# An antibody Fv against ATP synthase subunit epsilon

The starting design is an antibody Fv that lies across the strands of ATP synthase F0F1 subunit epsilon from Methylothermaceae, with its first heavy-chain loop against a helix.

Target: MNGKMVLHLQDATHTEQIDNVAAFWGRDGTGSFSLWPGHVRMMTSLEFGLARFRTGQDWEYLALPGALLYLIDNQIYLSTRRFIRDRNLDQISAVLETQLAKEEQQLRQIKQSLHKMEEEMFKRLWELGRKYRV

Starting design: VH: EVQLVESGGGLVKPGGSLKLSCAASGFTFSVFWMSWVRQTPEKRLEWVAMIDHLGRSTYYPDSVKGRFTISRDNAKNTLYLQMSSLRSEDTAMYYCARNEFGDYFLYWGQGTLVTVSA VL: DIQMTQSPASQSASLGESVTITCLASQTINHELAWYQQKPGKSPQLLIYAADILADGVPSRFSGSGSGTKFSFKISSLQAEDFVSYYCQQSYGIVTTFGGGTKLEIK

Co-folded model of the target and the binder:
């Protein structure tokens, strides 16, 4: 039971299972953390950025726009909007900087536009409420 | 060929201020957390600041909290350390370092010397 | 904050011998310990991370072990360039801390 972990990656359209995970490193709102076999259950939110894991002696990296991570009984469940997986740190770092950061900027712009529409809708509802209260 | 080059060290009187810079090259600066680590004349190593890759979250030990401010400019690939209310115990070689996953430091600059003396 | 007690503060040894340096953490840090070498006038260089993983390009005569609170660093078959200073570092807590260092001197 304490030999290895299993990493379950899920995004909007795909699921991957990675066996024989010896360690996982990630970052959340409080900083950096690691997961090893026998780790107590936990749940956290991974930030936009990189994570990595080890299978045997090999390292692999994940580029994430953010993710929900849940660990129980050596099973790591990682749910995200999208993930990119690569063994080459320089390559995946460049991808994160250019591709995923642009996607996150576009999503923030949509959120800002929705917020402005909500404000205008709230103002209109307030105005309608005044008109019909009299 | 990762390079980190610190600058801005010098002699300053107690209570004074100084701003350090670290020019980064050879890697994608904007995806890594960065730290400042200092080494005292007694050769003790002390981490003094850390900043996330977006410049959003910063972290400090109690010894410098409130006096030091770490910041970054990802467009210029530059890390900064603003030091104020300097004390004699702040005398040290200040290193810029890249946080690896697990927050150990594979790459260090050569350091810049800060001397706080009356 | 997590205190790291590194011992010995200094150690004398001869070429070809083996030495062991110890770091004790004031609380469990699981596997989050690194070892550094520092030559005079240079910045620290990473040798070992995650307690026992050798950094790329580091000679196999260097090794690390331990977990929890007690960690060991060993140099087998000492060479002339090994007589410098060594530091441990824990990175389990948000506030990362270093051991006090060990200066290795040639007899």
């Amino acid at each position: 039971m304490n030999g290895k972990m299993v990493l379950h990656l899920q995004d909007a359209t795909h699921t991957e299972q990675i066996d024989n995970v010896a360690a996982f490193w990630g970052r959340d709102g409080t900083g950096s953390f690691s997961l090893w076999p026998g780790h107590v259950r936990m749940m956290t939110s991974l930030e936009f950025g990189l994570a990595r894991f080890r299978t045997g002696q090999d390292w692999e990296y994940l580029a994430l726009p953010g993710a929900l991570l849940y660990l129980i009984d050596n099973q790591i469940y990682l749910s995200t909007r999208r993930f990119i997986r690569d063994r080459n740190l320089d390559q995946i770092s460049a991808v994160l900087e250019t591709q995923l950061a642009k996607e996150e900027q576009q999503l923030r712009q949509i959120k800002q536009s929705l917020h402005k529409m909500e404000e205008e809708m709230f103002k209109r509802l307030w105005e309608l409420g005044r008109k019909y209260r009299v | 060929e990762v390079q980190l080059v610190e600058s801005g060290g010098g002699l300053v009187k107690p209570g004074g201020s100084l701003k350090l810079s670290c020019a980064a090259s050879g890697f994608t600066f904007s995806v890594f957390w960065m730290s400042w680590v200092r080494q005292t004349p007694e050769k003790r190593l002390e981490w003094v600041a850390m900043i996330d890759h977006l410049g959003r979250s910063t972290y400090y030990p109690d010894s410098v909290k409130g006096r030091f401010t770490i910041s970054r400019d990802n467009a210029k690939n530059t890390l900064y350390l603003q030091m104020s209310s300097l004390r004699s115990e702040d005398t040290a070689m200040y290193y810029c370092a890249r946080n690896e996953f697990g927050d150990y430091f594979l790459y260090w600059g050569q350091g810049t010397l800060v001397t706080v003396s009356a | 904050d997590i205190q790291m007690t590194q011992s010995p503060a200094s150690q004398s040894a001869s070429l070809g011998e083996s030495v062991t340096i110890t770091c004790l953490a004031s609380q469990t840090i699981n596997h989050e310990l690194a070892w550094y070498q520092q030559k005079p006038g240079k910045s620290p260089q990473l040798l070992i991370y995650a307690a026992d993983i050798l950094a790329d390009g580091v000679p196999s005569r260097f090794s690390g072990s331990g977990s929890g609170t007690k960690f060991s660093f060993k140099i087998s078959s000492l060479q002339a360039e090994d007589f410098v200073s060594y530091y441990c570092q824990q990175s389990y807590g948000i506030v990362t801390t270093f051991g006090g260092g060990t200066k290795l001197e040639i007899k």

Numbering is sequential along each chain. Binder residues are marked heavy or light, and all others belong to the target. CDR-H3 places heavy F101 among W25, L50, R52 and Y61 and pairs heavy D103 with R27, while the light chain meets S34, W36, R54 and W59.

Structures and outcomes alike are computed rather than measured, each effect coming from a comparison of predicted interfaces. Every design is judged against its parent, the best design so far, and only an improvement replaces that parent.

## CDR-H3 and its surroundings

Design 1 combines heavy F32Y, F101L and Y104K. In the parent, heavy F32 rests on L89, heavy F101 occupies its largely nonpolar site, and heavy Y104 hydrogen-bonds to R52. Engineered into the parent, these changes greatly loosen predicted binding. No reliable pose emerges, so contacts cannot show which change is responsible.

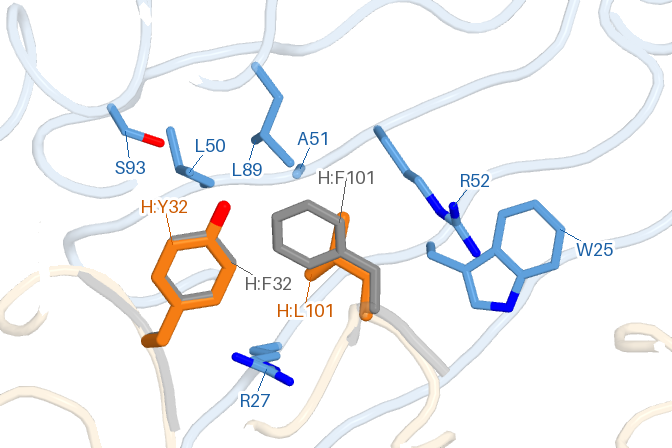
Heavy F101L and F32Y are laid onto the parent's pose near W25, L50, R52 and L89, with old side chains gray, new ones orange and target residues blue. The close-ups each come from a single predicted structure, whose polar contacts are dashed; the description keeps to bonds found in a majority of the models.

Design 2 makes heavy N99Y, heavy Y104F and light E32D, whose original residues respectively graze R27, hydrogen-bond to R52 and hydrogen-bond to S34. Incorporating them is expected to reduce affinity. The S34 bond survives and heavy Y99 makes little contact, but heavy F104 lacks the hydroxyl for R52, and heavy D103 loses its salt bridge to R27. These polar losses may explain the decline.

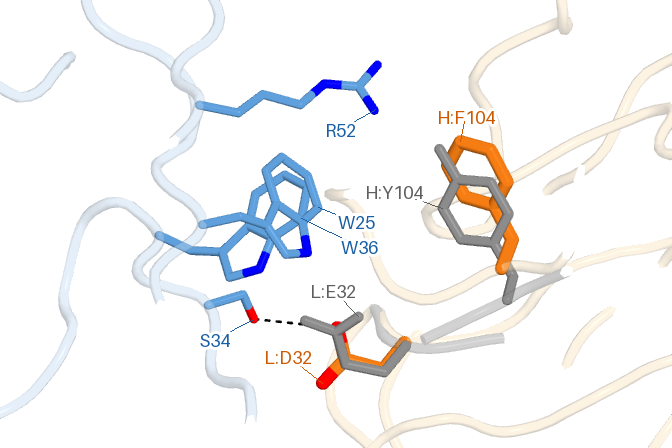
Light E32D and heavy Y104F are shown with S34, W36 and R52.

## The target loops at E47 and T30

Design 3 brings heavy W33Y, heavy H53Q and light D52V. Heavy W33 lies against R27 and G31, heavy H53 touches F48 and bonds to its backbone, and light D52 has no steady partner. Once these are introduced, the Fv becomes a tighter binder in the prediction, and all are carried forward. Heavy Y33 keeps R27 and adds a hydrogen bond to E47, while heavy Q53 retains the backbone bond and light V52 stays unengaged. The new bond may help, although no change is isolated here, and both the heavy R56 salt bridge to E47 and the light Y49 hydrogen bond to W59 disappear.

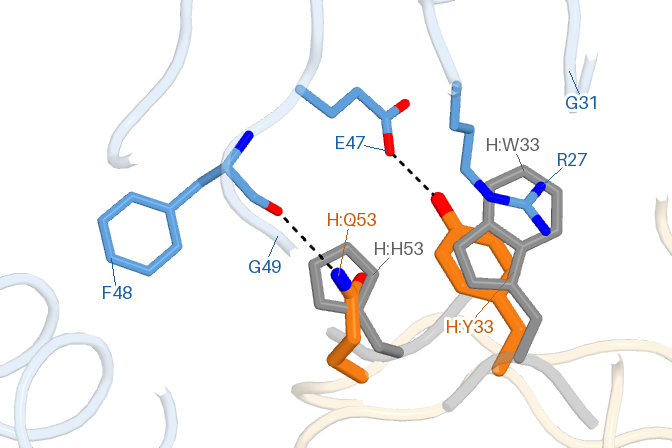
Heavy W33Y and H53Q are shown with R27, E47 and F48.

Design 4 pairs heavy Y104D, at the tyrosine bonded to R52, with light I94N, at an isoleucine resting on T30. Per the model, the pair probably boosts affinity, and this design becomes the parent. Light N94 hydrogen-bonds to the backbone of G29 and T30, whereas heavy D104 holds no lasting contact. An amide plausibly suits this loop's backbone better than a hydrocarbon, though either change could contribute.

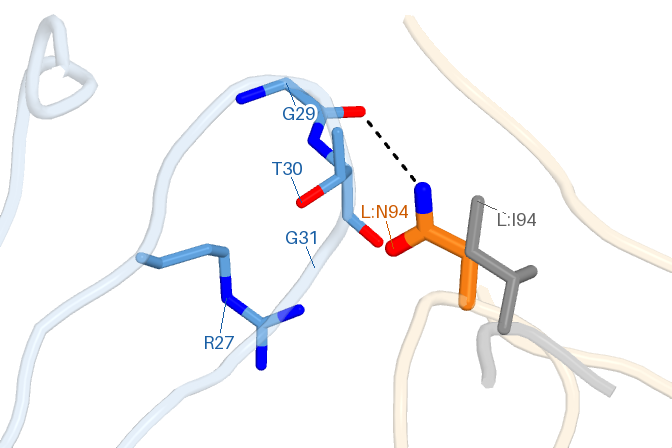
Light I94N is shown with G29, T30 and G31.

## The helix and the adjoining strands

Design 5 makes heavy T28N, L54I and D103E. Heavy T28 sits on S93 and E97, heavy L54 brushes L100 and E104, and heavy D103 pairs with R27. Built into the parent, the changes sharply loosen modelled binding. Heavy N28 bonds to the D90 backbone and heavy E103 keeps the salt bridge, but heavy I54 disengages and heavy F32 leaves L89. The fit against the helix may shift, though the contacts hardly explain so large a loss.

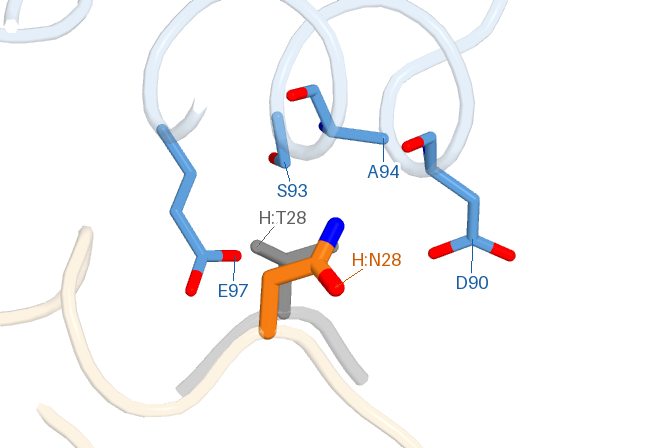
Heavy T28N is shown with D90, S93, A94 and E97.

Design 6 changes only heavy F101R. The parent's phenylalanine now touches W25, L50, A51, R52, Y61 and L89, with its backbone bonded to S32. Incorporating arginine is predicted to reduce affinity severely. The Fv can no longer be placed with confidence. A positive charge is probably ill suited to a nonpolar site bordered by R52.

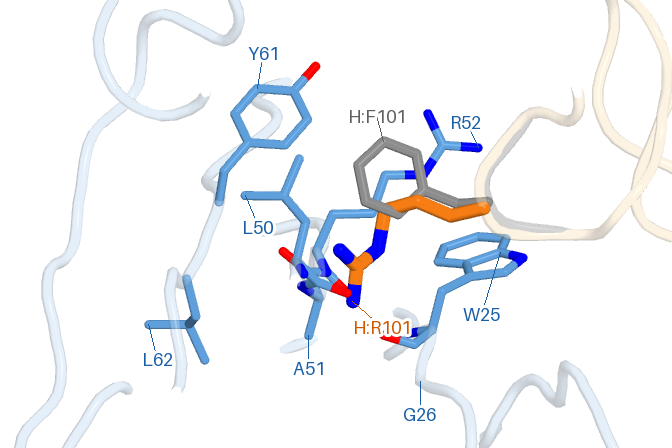
Heavy F101R is laid onto the parent's pose among W25, L50, R52 and Y61.

Design 7 tries heavy Q53L, where glutamine hydrogen-bonds to the F48 backbone. With leucine introduced, the modelled Fv is neither an appreciably tighter nor a weaker binder. Leucine gives up the bond and only skims F48, G49 and L100, suggesting that the bond is worth little overall.

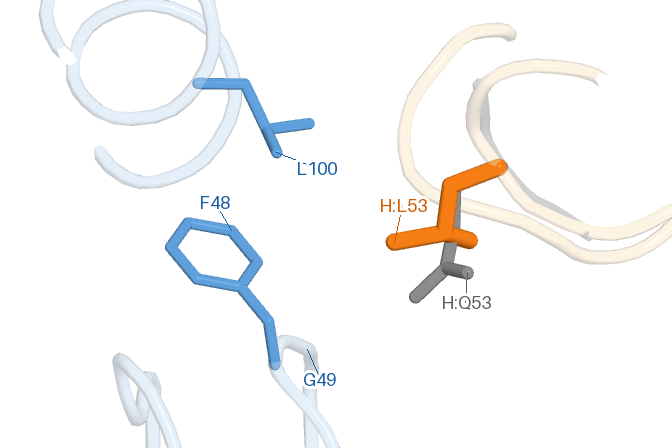
Heavy Q53L is shown with F48, G49 and L100.

## The face bearing R52 and R27

Design 8 makes light Y49D, at a framework residue that leans on W59. According to the model, this probably raises affinity, and the change is kept. Light D49 forms a salt bridge with R52. Complementing that positive charge appears more valuable than the aromatic contact it replaces.

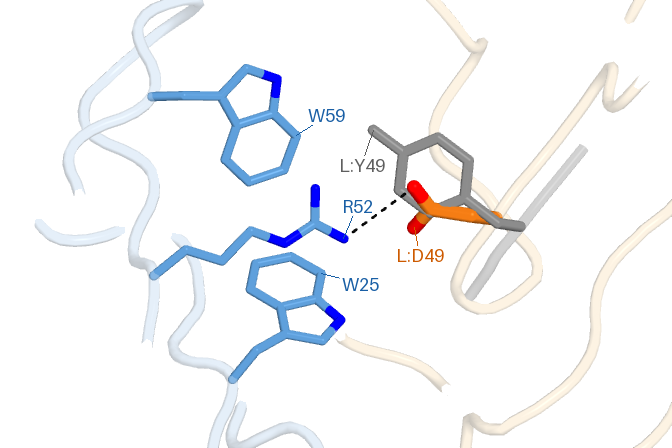
Light Y49D is shown with W25, R52 and W59.

Design 9 combines heavy F101M with light E32S and S91Y. Heavy F101 fills its usual site, light E32 touches F33 and hydrogen-bonds to S34, and light S91 grazes S32. Engineered into the parent, the set loosens predicted binding. Heavy M101 retains L50, A51, R52 and Y61 but misses W25 and L89, and light S32 loses its hold on the target. These losses seem to outweigh new hydrogen bonds from the light Y91 backbone to S32 and from light H31 to W36.

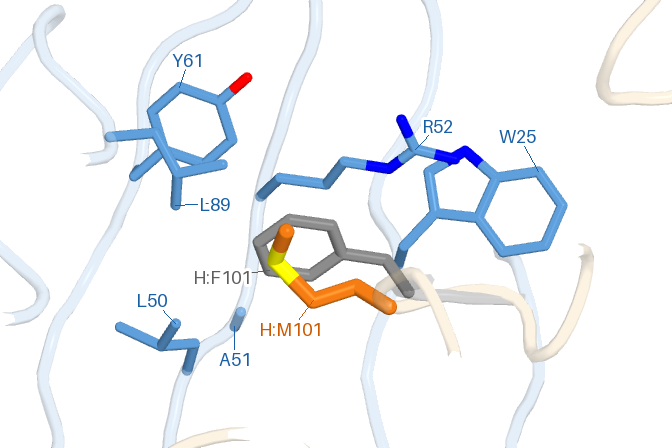
Heavy F101M is shown with W25, L50, R52, Y61 and L89.

Design 10 restores starting residues through heavy Y33W and light D49Y, at the positions bonded to E47 and R52. Incorporating both is expected to reduce affinity. The tryptophan touches only R27, and the tyrosine returns to W59. Losing the salt bridge probably matters, in line with design 8, while the share of the E47 bond remains unresolved.

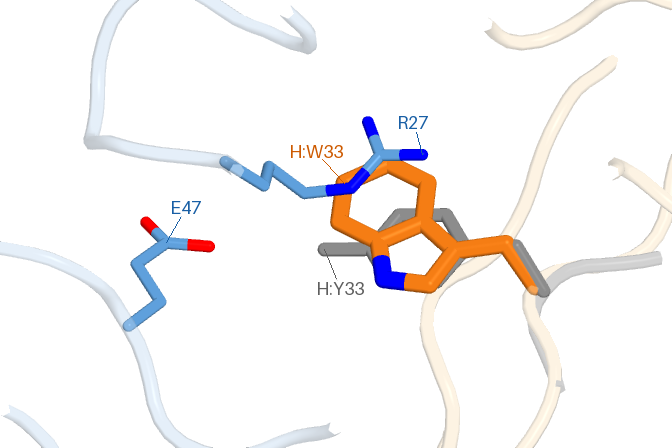
Heavy Y33W is shown with R27 and E47.

## The flanks of the interface

Design 11 makes heavy T28K, heavy D103Q and light V52H. Heavy T28 contacts S93 and E97, heavy D103 bridges to R27, and light V52 by now rests on W36. Once these are introduced, the Fv is predicted to be a much weaker binder. Heavy K28 gains a salt bridge to E97, but heavy Q103 offers R27 only a neutral hydrogen bond, and light H52 scarcely reaches W36. The lost charge pair is a plausible cause, though the other changes may share the cost.

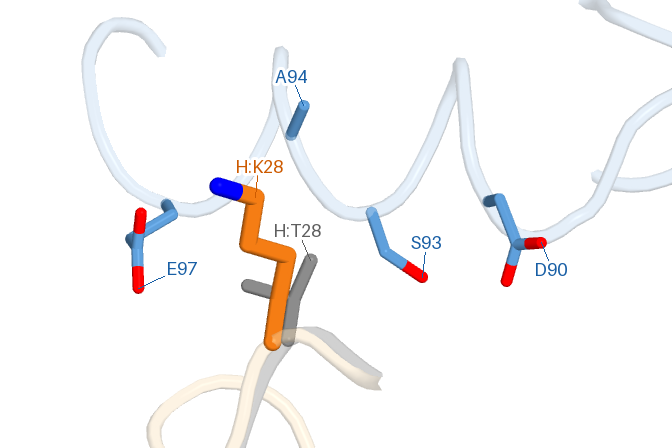
Heavy T28K is shown with S93, A94 and E97.

Design 12 pairs heavy Q53H with light N94L. In the current parent, the glutamine bonds to the F48 backbone and the asparagine to R27. Per the model, the pair probably leaves affinity about unchanged. Histidine preserves the backbone bond, and leucine settles against T30 and G31, perhaps making up in packing for the lost hydrogen bond.

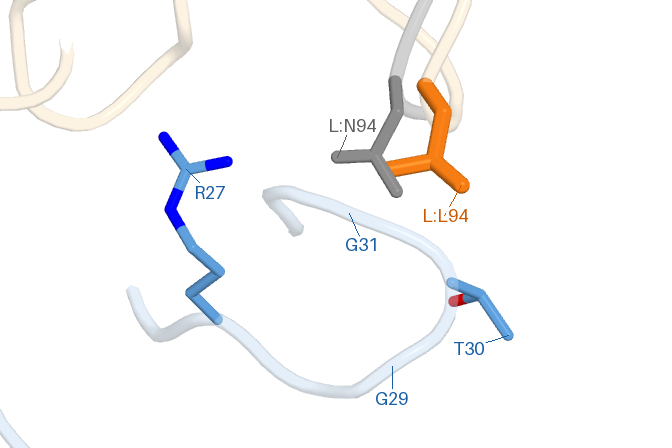
Light N94L is shown with R27, T30 and G31.

## CDR-H3 and CDR-H1 around W25

Design 13 makes heavy F101Y and G102W, at the ring lodged among W25, L50 and Y61 and the glycine that lightly meets W25 and S32. Placed in the parent, they greatly loosen computed binding. There is no dependable pose to inspect, but the added bulk may crowd the strands.

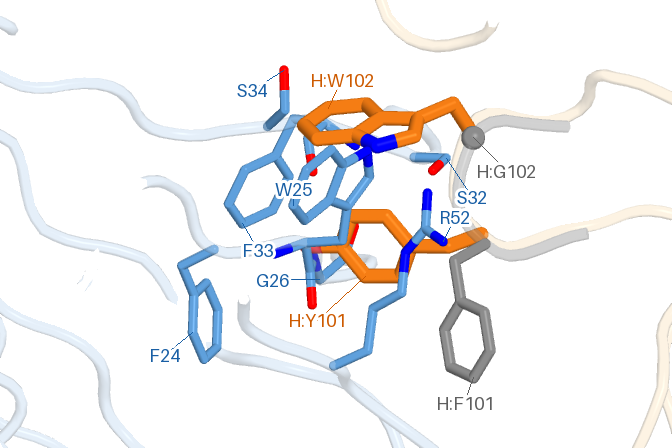
Heavy F101Y and G102W are laid onto the parent's pose near W25, S32 and R52.

Design 14 joins heavy F101Y to heavy Y33I and light H31L. Beyond the phenylalanine's site, heavy Y33 contacts R27 and E47, and light H31 lies on W36. Incorporating the set is expected to reduce affinity steeply. Again the pose is uncertain. The shared tyrosine hints that the site resists a hydroxyl, but that change is not tested alone.

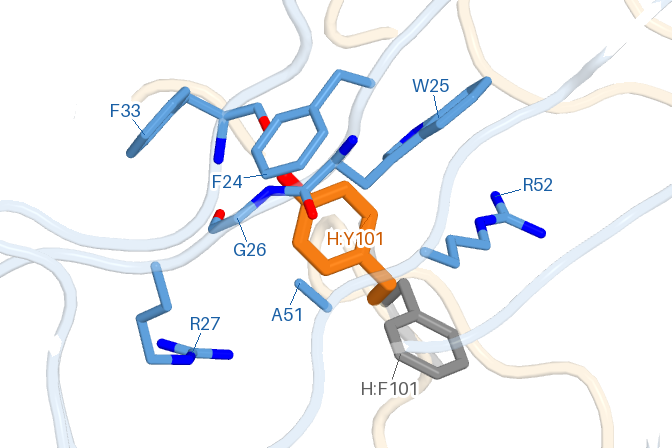
Heavy F101Y is laid onto the parent's pose near W25, A51 and R52.

Design 15 makes heavy S30I, heavy Y33R and light A50L. Heavy S30 hydrogen-bonds to E97, heavy Y33 spans R27 and E47, and light A50 nestles against W25 and W36. Once these are introduced, the modelled Fv becomes a far weaker binder. Heavy I30 touches E97 and L100 without the hydrogen bond, heavy R33 sits close to the like-charged R27, and light L50 trades W25 for W59. Contacts with S93, L89 and the F48 backbone lapse as others form farther along the helix, suggesting that repulsion and bulk displace the Fv.

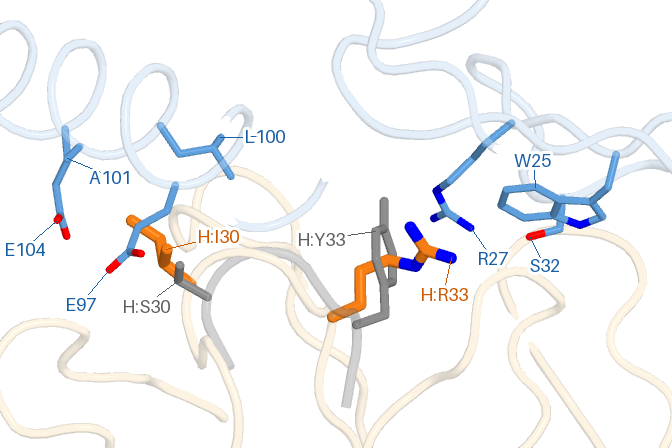
Heavy Y33R and S30I are shown with R27, E97 and L100.

## The whole interface

The best design overall is design 8, which carries heavy W33Y, H53Q and Y104D with light Y49D, D52V and I94N. Its interface is confidently modelled, and its predicted binding is far better than the starting design's.

Final design: VH: EVQLVESGGGLVKPGGSLKLSCAASGFTFSVFYMSWVRQTPEKRLEWVAMIDQLGRSTYYPDSVKGRFTISRDNAKNTLYLQMSSLRSEDTAMYYCARNEFGDDFLYWGQGTLVTVSA VL: DIQMTQSPASQSASLGESVTITCLASQTINHELAWYQQKPGKSPQLLIDAAVILADGVPSRFSGSGSGTKFSFKISSLQAEDFVSYYCQQSYGNVTTFGGGTKLEIK

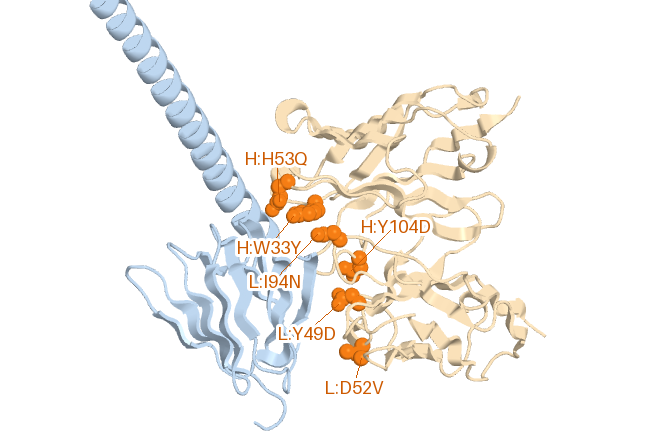
The final complex shows the target in pale blue and the binder in pale orange, with side chains that differ from the start as orange spheres.

The predictions favor phenylalanine at heavy 101, seated among W25, L50, A51, R52, Y61 and L89. Every design that replaces it fares worse, although only arginine is tested alone. Around it they favor acidic partners for the target's arginines: light D49 for R52, the one isolated gain, and heavy D103 for R27.

On evidence from combined changes, they also favor tyrosine at heavy 33 for E47, glutamate at light 32 for S34, small polar residues at heavy 28 and 30 along the helix, and compact nonpolar residues at light 50 and 52 beside W36. Heavy 53 and light 94 appear to accept either polar or nonpolar side chains. The predictions argue against positive charge next to R27 or R52, extra bulk at heavy 101 and 102, and combinations that pull heavy F32 away from L89.